The starting design was a 63-residue minibinder that laid two helices and their connecting loop against a host attachment protein from Gammaproteobacteria.

Target sequence: MEKTWIVVADSTHARIFYACNRVQPLTPVTELSFPEARLRTQDIYSDRPGRVFESADESRSAMEPPDVRDQQQHAFAREICEKLDAGRNQQKFAALMLVAPPAFLGAMRHSMNSQLGKMVEKNVQKNLVMEEESRIREYLFN

Starting binder: MPMSKQDRQDFKSFARQYKMYLKLKRDGPAPFFDVATFRRNRRINVRYFRRRHPRELRRLLAQ

Backbone model:
């Protein structure tokens, strides 16, 4: 088995593991989370106490804001892919496996350059972010 | 005040990362571990939970 990075993610959390065989436990590489983005979204729409007091927000409600959750999902997918591309440039892996819910898996695939995309050997359309390492390994290698 | 469902998931992930950090300080990093990214994510999570759930954060950090 080649040096492989395994990305287990959803729209809010990502866990990256290393493996070079199917038998030993997965080795943690890093974890990412996106709670800071949630704070910034709240700041955009209720950035000050005086904003609520002005009632000017009523006129703005006539125009729907962009889908902030979708934008955050794509931003997080890009952050993950930037980390993967840095690892590729440093030759830390030769193969990728991606584990994520269908929509987020698509977002990650969309954010990949062609060099990363060619390294993806397996896609698993499941949210396993909160699962134990042993359970994740079972899904990947059984 | 109880955590939202999302904050509970975020906190569980952070607690796992923090326990891994303590192990790294004691034993040194695993060969493939990205220490710089981990430290940045820890700082973000500490800042977030200090404001939102200070009791839960204090209990975690006291370990």
């Amino acid at each position: 088995m080649e040096k492989t990075w395994i990305v287990v993610a959803d729209s809010t959390h990502a866990r990256i593991f290393y493996a070079c065989n199917r038998v030993q436990p997965l080795t943690p590489v890093t974890e990412l989370s996106f709670p800071e983005a949630r704070l910034r979204t709240q700041d955009i729409y209720s950035d000050r106490p005086g904003r609520v007091f002005e009632s000017a927000d009523e006129s703005r409600s006539a125009m729907e804001p962009p889908d902030v959750r979708d934008q955050q999902q794509h931003a997080f997918a890009r952050e993950i892919c930037e980390k993967l591309d840095a690892g590729r440039n440093q030759q830390k892996f030769a193969a990728l496996m991606l584990v994520a819910p269908p929509a987020f898996l698509g977002a990650m695939r969309h954010s990949m350059n062609s060099q990363l995309g060619k390294m993806v050997e397996k896609n698993v359309q499941k949210n396993l972010v909160m699962e134990e390492e042993s359970r994740i390994r079972e899904y990947l290698f059984n | 005040m109880p955590m939202s469902k999302q904050d509970r998931q975020d906190f569980k992930s952070f607690a796992r990362q923090y326990k891994m950090y303590l192990k790294l300080k004691r034993d040194g990093p695993a060969p493939f571990f990205d220490v710089a990214t981990f430290r940045r994510n820890r700082r973000i999570n500490v800042r977030y939970f200090r404001r939102r759930h200070p009791r839960e954060l204090r209990r975690l950090l006291a370990q």

The binder's first helix faced target His13, Glu31 and Arg38, its loop ran beside target Val29, and its second helix followed the target from Leu32 to Leu39. All structures and outcomes here were computed rather than measured. Each design made a few swaps in the binder and was compared with its parent, the best design so far.

The first design combined D10N, N41Y and N45Q. Binder Asp10 had bonded to target His13 and Arg38, Asn41 had touched target Leu32, and Asn45 had hydrogen-bonded to target Ser33. With these swaps in place, predicted binding fell. The binder could not be placed reliably, perhaps partly because neutral asparagine cannot form a salt bridge.

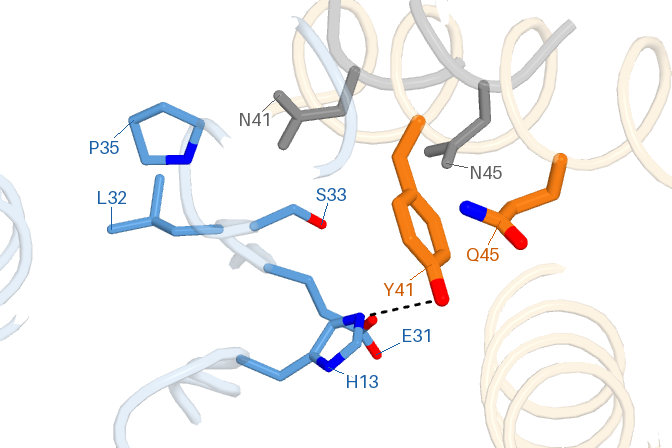
N41Y and N45Q near target Leu32, Ser33 and Pro35, with old side chains gray, new ones orange and target residues blue. Dashes in these pictures mark polar contacts in a single prediction; the text counts only contacts that most of the models share.

Next came M20V, D34W and N45S. Binder Met20 had rested on target Pro28, Asp34 had held target Lys83 and the Val29 backbone, and Asn45 had bonded to target Ser33. Compared with the parent, this binder lost predicted affinity. Its position was too uncertain to show why.

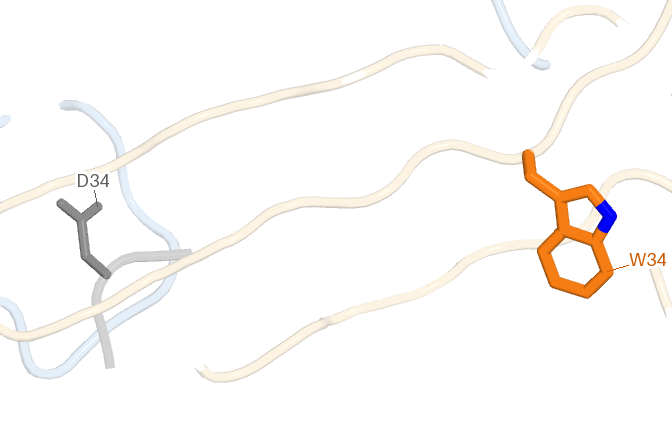
D34W, with the old binder laid onto the new pose.

F33L changed a loop ring that lay against target Pro28 and Val29, while R40P replaced an arginine with no steady partner. The affinity prediction went down, and no dependable pose emerged. Proline may have disturbed the second helix, though its effect was not isolated.

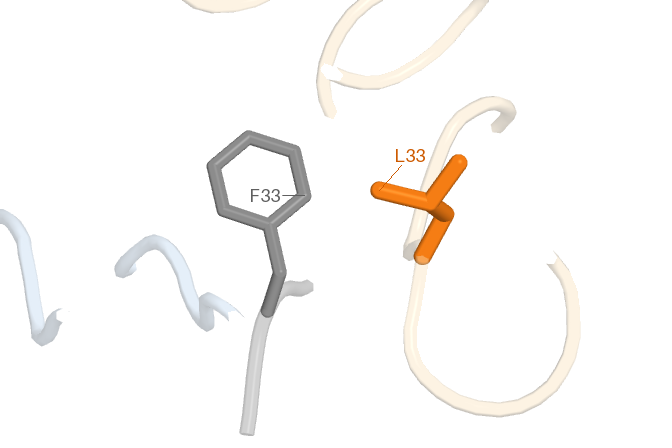
F33L, with the parent overlaid on the new pose.

D10F, M20Y and D34L replaced the partners of target Arg38, Pro28 and Lys83, respectively. All told, the variant was expected to bind more weakly. Its placement was doubtful, but removing two salt bridges was a plausible cause.

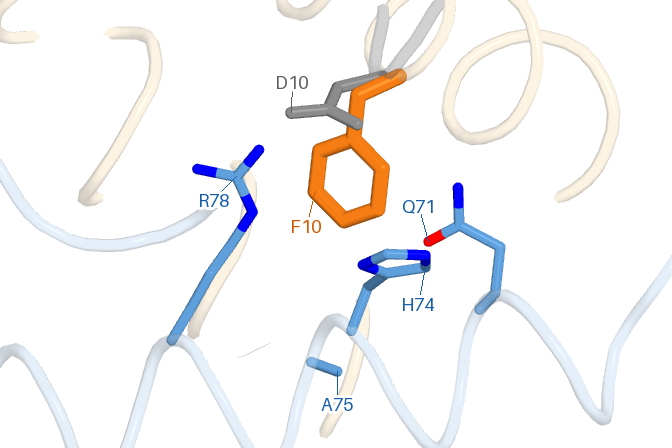
D10F in overlay, with target Gln71, His74, Ala75 and Arg78.

Another design paired F32H, at a ring touching target Tyr18, with D34L, at the acid facing target Lys83. With both in place, modelled binding dropped. There were no trustworthy contacts to divide the blame.

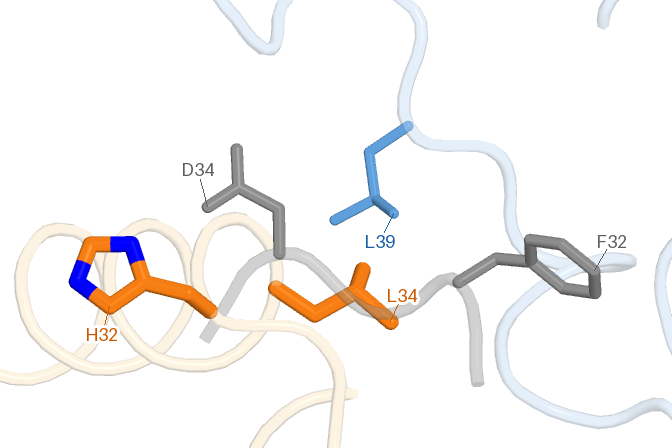
D34L and F32H in overlay, with target Leu39.

M20N and D34W again altered the residues meeting target Pro28 and Lys83. Relative to the parent, computed affinity declined, and the pose was unresolved. Every design lacking Asp34 had fared worse, though always with other swaps present. The starting design remained the parent.

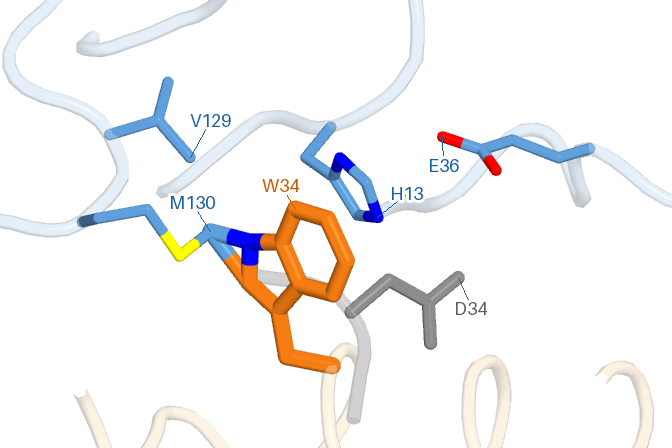
D34W in overlay, with target His13, Glu36, Val129 and Met130.

Q6K, S13A and N45M followed. Binder Gln6 had contacted target Thr12 and Arg38, Ser13 target His13, and Asn45 target Ser33. The affinity prediction went up, and this design became the parent. Lys6 had no steady partner, Ala13 kept the histidine contact, and Met45 joined binder Ile44 against target Pro35. Binder Gln17 also gained a hydrogen bond to target Ser33. Covering the nonpolar proline ring may have outweighed the lost contacts.

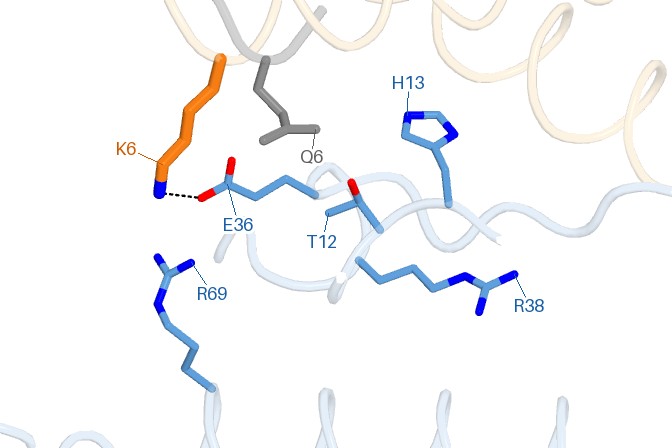
Q6K near target Thr12, His13 and Arg38.

The next swaps were D10S, K12A and A13Y. Binder Asp10 and Ala13 had both met target His13, while Lys12 had only grazed target Met130. Overall, the variant was predicted to bind more strongly, and all three swaps were kept. Ser10 preserved the hydrogen bond to the histidine. Tyr13 spread across target His13, Arg15, Val129 and Met130 and bonded to target Glu31, a broader footprint that probably helped.

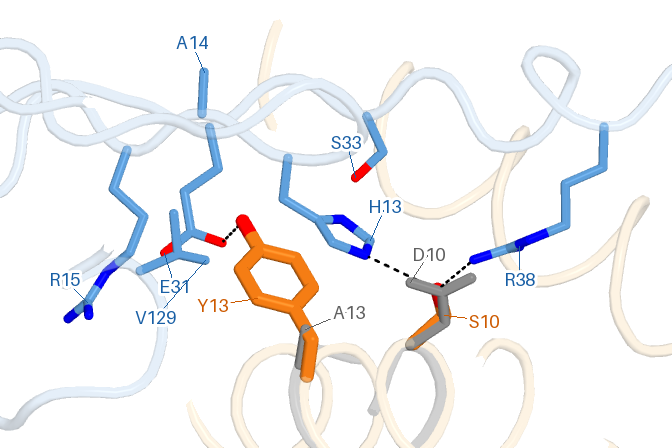
A13Y and D10S among target His13, Arg15, Glu31 and Arg38.

Y13S then removed that broad ring, and T37H replaced a threonine touching target Thr30 and Lys83. With the pair in place, predicted binding rose, giving a new parent. The binder shifted, and Ser13 still reached target His13 and Glu31. His37 lay against target Leu32 and hydrogen-bonded to target Glu79 and the Ser33 backbone, while binder Gln9 engaged target His13 and Met130. Histidine's two ring nitrogens may suit this partly polar site, and a small hydroxyl side chain apparently sufficed at position 13.

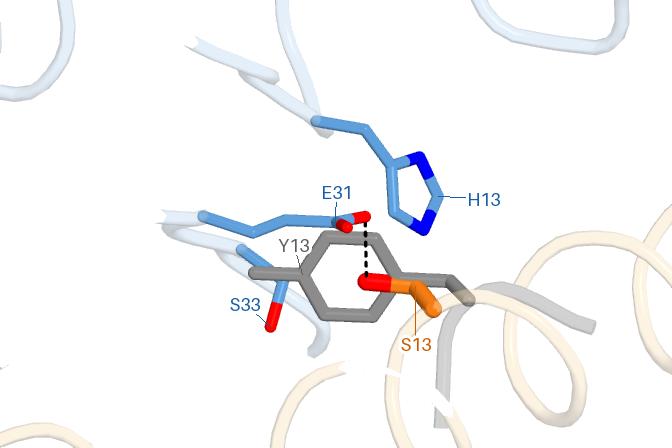
Y13S in overlay, with target His13, Glu31 and Ser33.

K6L, F32Y and H37F came together. Binder Lys6 had brushed target Arg38, His37 had made its two hydrogen bonds, and Phe32 by now sat in a pocket of target Trp5, Val29, Ala86, Gly87, Gln90 and Lys92. Against the parent, this binder showed a large loss of predicted affinity. In a shifted pose, Leu6 touched target Thr12 and Pro35, Tyr32 lay outside the pocket on target Tyr18 and Thr27, and Phe37 met target Leu32 and Lys83 without hydrogen bonds. The pocket may have had no room for a hydroxyl, and phenylalanine could not replace histidine's polar contacts.

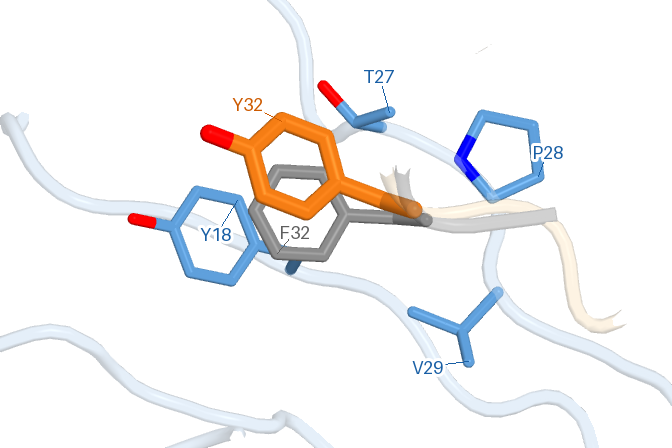
F32Y in overlay, with target Tyr18, Thr27, Pro28 and Val29.

On the second helix, M45F, Y48N and R51K changed the methionine on target Pro35, the tyrosine on target Leu39 and Asp43, and an arginine skimming target Asp43 and Ser46. Computed affinity came out lower. Phe45 and Lys51 found no steady partners, and Asn48 scarcely reached target Leu39, so lost nonpolar packing was a likely cost.

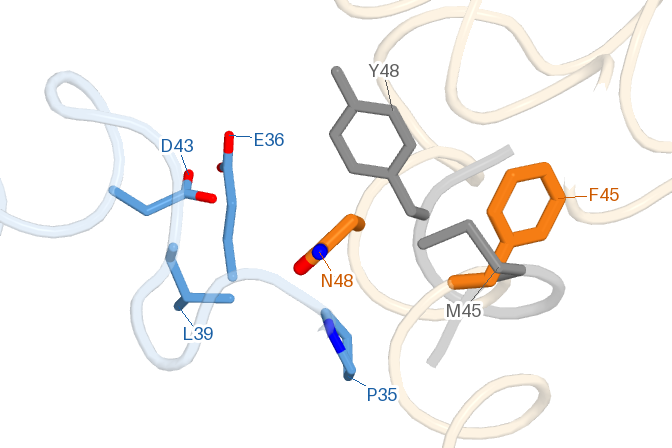
Y48N and M45F beside target Pro35, Glu36, Leu39 and Asp43.

Q9E and S10M altered the first helix. Binder Gln9 had hydrogen-bonded to target Asp10 and His13, and binder Ser10 to target Arg38. On balance, the variant was expected to bind about as well, and the parent stayed. Glu9 kept only a contact with target Met130, while Met10 reached target Leu39. New packing may have offset the lost hydrogen bonds.

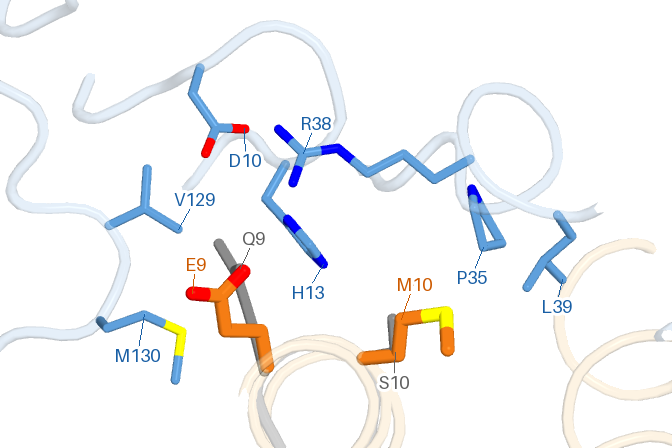
Q9E and S10M near target Asp10, His13, Arg38, Leu39 and Met130.

The next design carried Q17M, F33V and M45L. Binder Gln17 had touched target Glu31 and bonded to target Ser33, Phe33 had grazed target Thr30, and Met45 had covered target Pro35. With these swaps, modelled binding fell. Val33 and Leu45 kept the same partners, while Met17 lay on target Glu31 and Leu32 without the hydrogen bond, a possible source of the loss.

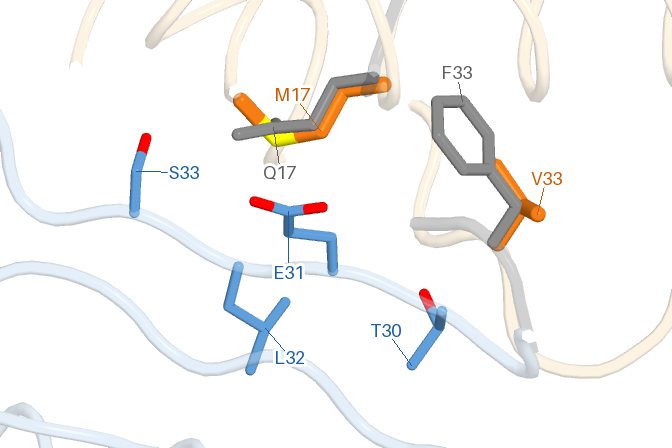
Q17M and F33V along target Thr30, Glu31, Leu32 and Ser33.

M20Y replaced a methionine now resting on target Thr30, and R47L an arginine loosely near target Ile44, Ser46 and Asp47. Compared with the parent, predicted affinity dropped sharply. Tyr20 only brushed target Val29, Leu47 had no stable contact, and binder Tyr48 left target Leu39 and Asp43 for Arg38. A rigid ring may have fitted poorly at position 20, or the arginine's charge may have mattered.

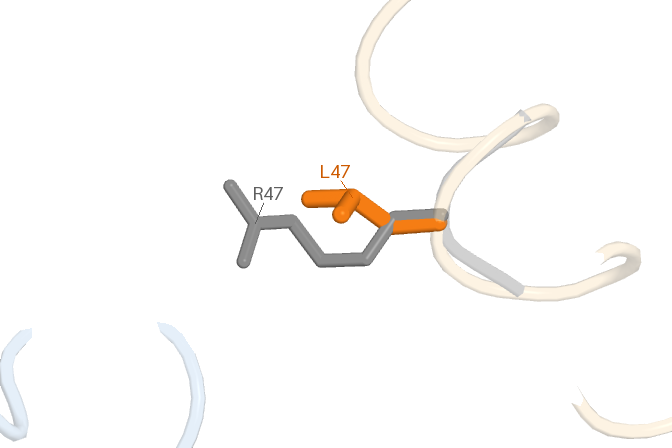
R47L, with the parent superimposed on the new pose.

K6S and S10D changed two neighbors of target Arg38: the lysine had hardly touched it, and the serine had hydrogen-bonded to it. The affinity prediction moved up, and both swaps were kept. Ser6 settled against the arginine, and binder Asp10 formed a salt bridge with it and a hydrogen bond to target His13. Removing a positive charge and adding a negative one probably suited this patch. The earlier gain with D10S had included other swaps, which could have masked a cost.

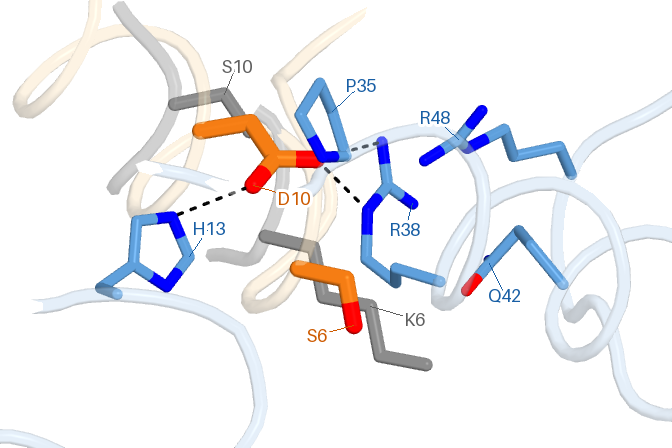
S10D and K6S near target His13, Pro35 and Arg38.

F32S and H37L replaced the ring in the pocket by target Trp5 and the histidine linking target Ser33 and Glu79. All told, this variant was predicted to bind more weakly. Ser32 retained only a backbone hydrogen bond to target Thr30, and Leu37 only its contact with target Leu32. The emptied pocket and missing hydrogen bonds could each have contributed.

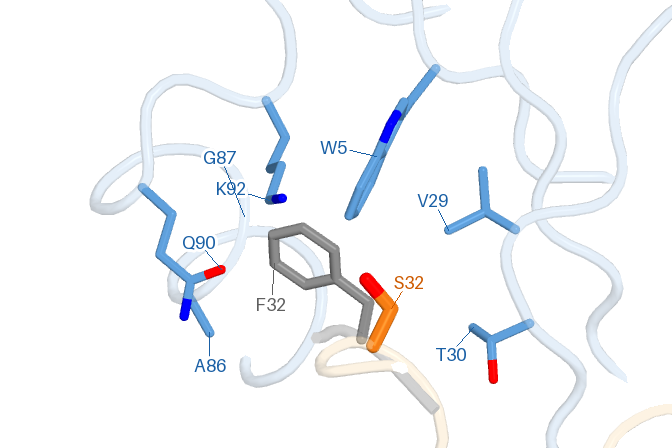
F32S with target Trp5, Val29, Thr30, Ala86, Gly87, Gln90 and Lys92.

The best design was the one made by K6S and S10D, with a confidently modelled interface and far better predicted binding than the start. Positions 10 and 13 had returned to their starting residues, leaving Q6S, K12A, T37H and N45M as the net changes.

Best binder: MPMSKSDRQDFASFARQYKMYLKLKRDGPAPFFDVAHFRRNRRIMVRYFRRRHPRELRRLLAQ

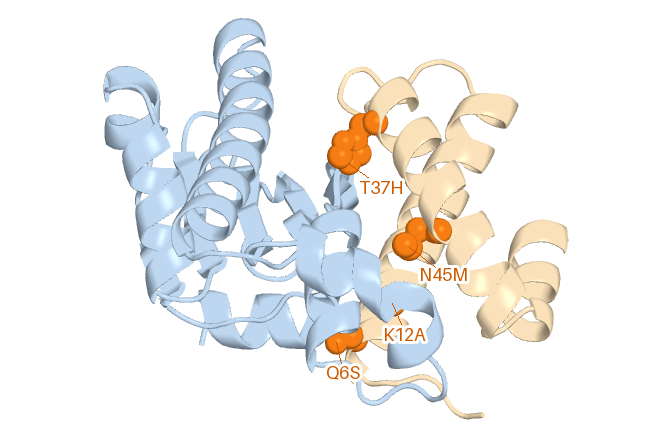
The final complex, with the target pale blue, the binder pale orange and side chains that differ from the start as orange spheres.

Because swaps always came in groups, the preference at each position remained an inference. On the first helix, the predictions favored a polar face: Asp10 and a small Ser6 at target Arg38, Gln9 at target His13, Ser13 and Arg16 at target Glu31, and Gln17 at target Ser33, followed by flexible Met20 on target Thr30. In the loop, they favored Phe32 filling the pocket by target Trp5, and acidic Asp34 beside target Lys83. On the second helix, they favored His37 for combined packing and hydrogen bonding, with Met45 and Tyr48 covering target Pro35 and Leu39. They disfavored designs that replaced Phe32 or Asp34, traded His37 or Gln17 for nonpolar residues, put aromatic rings at positions 20 or 45, or introduced proline into the second helix.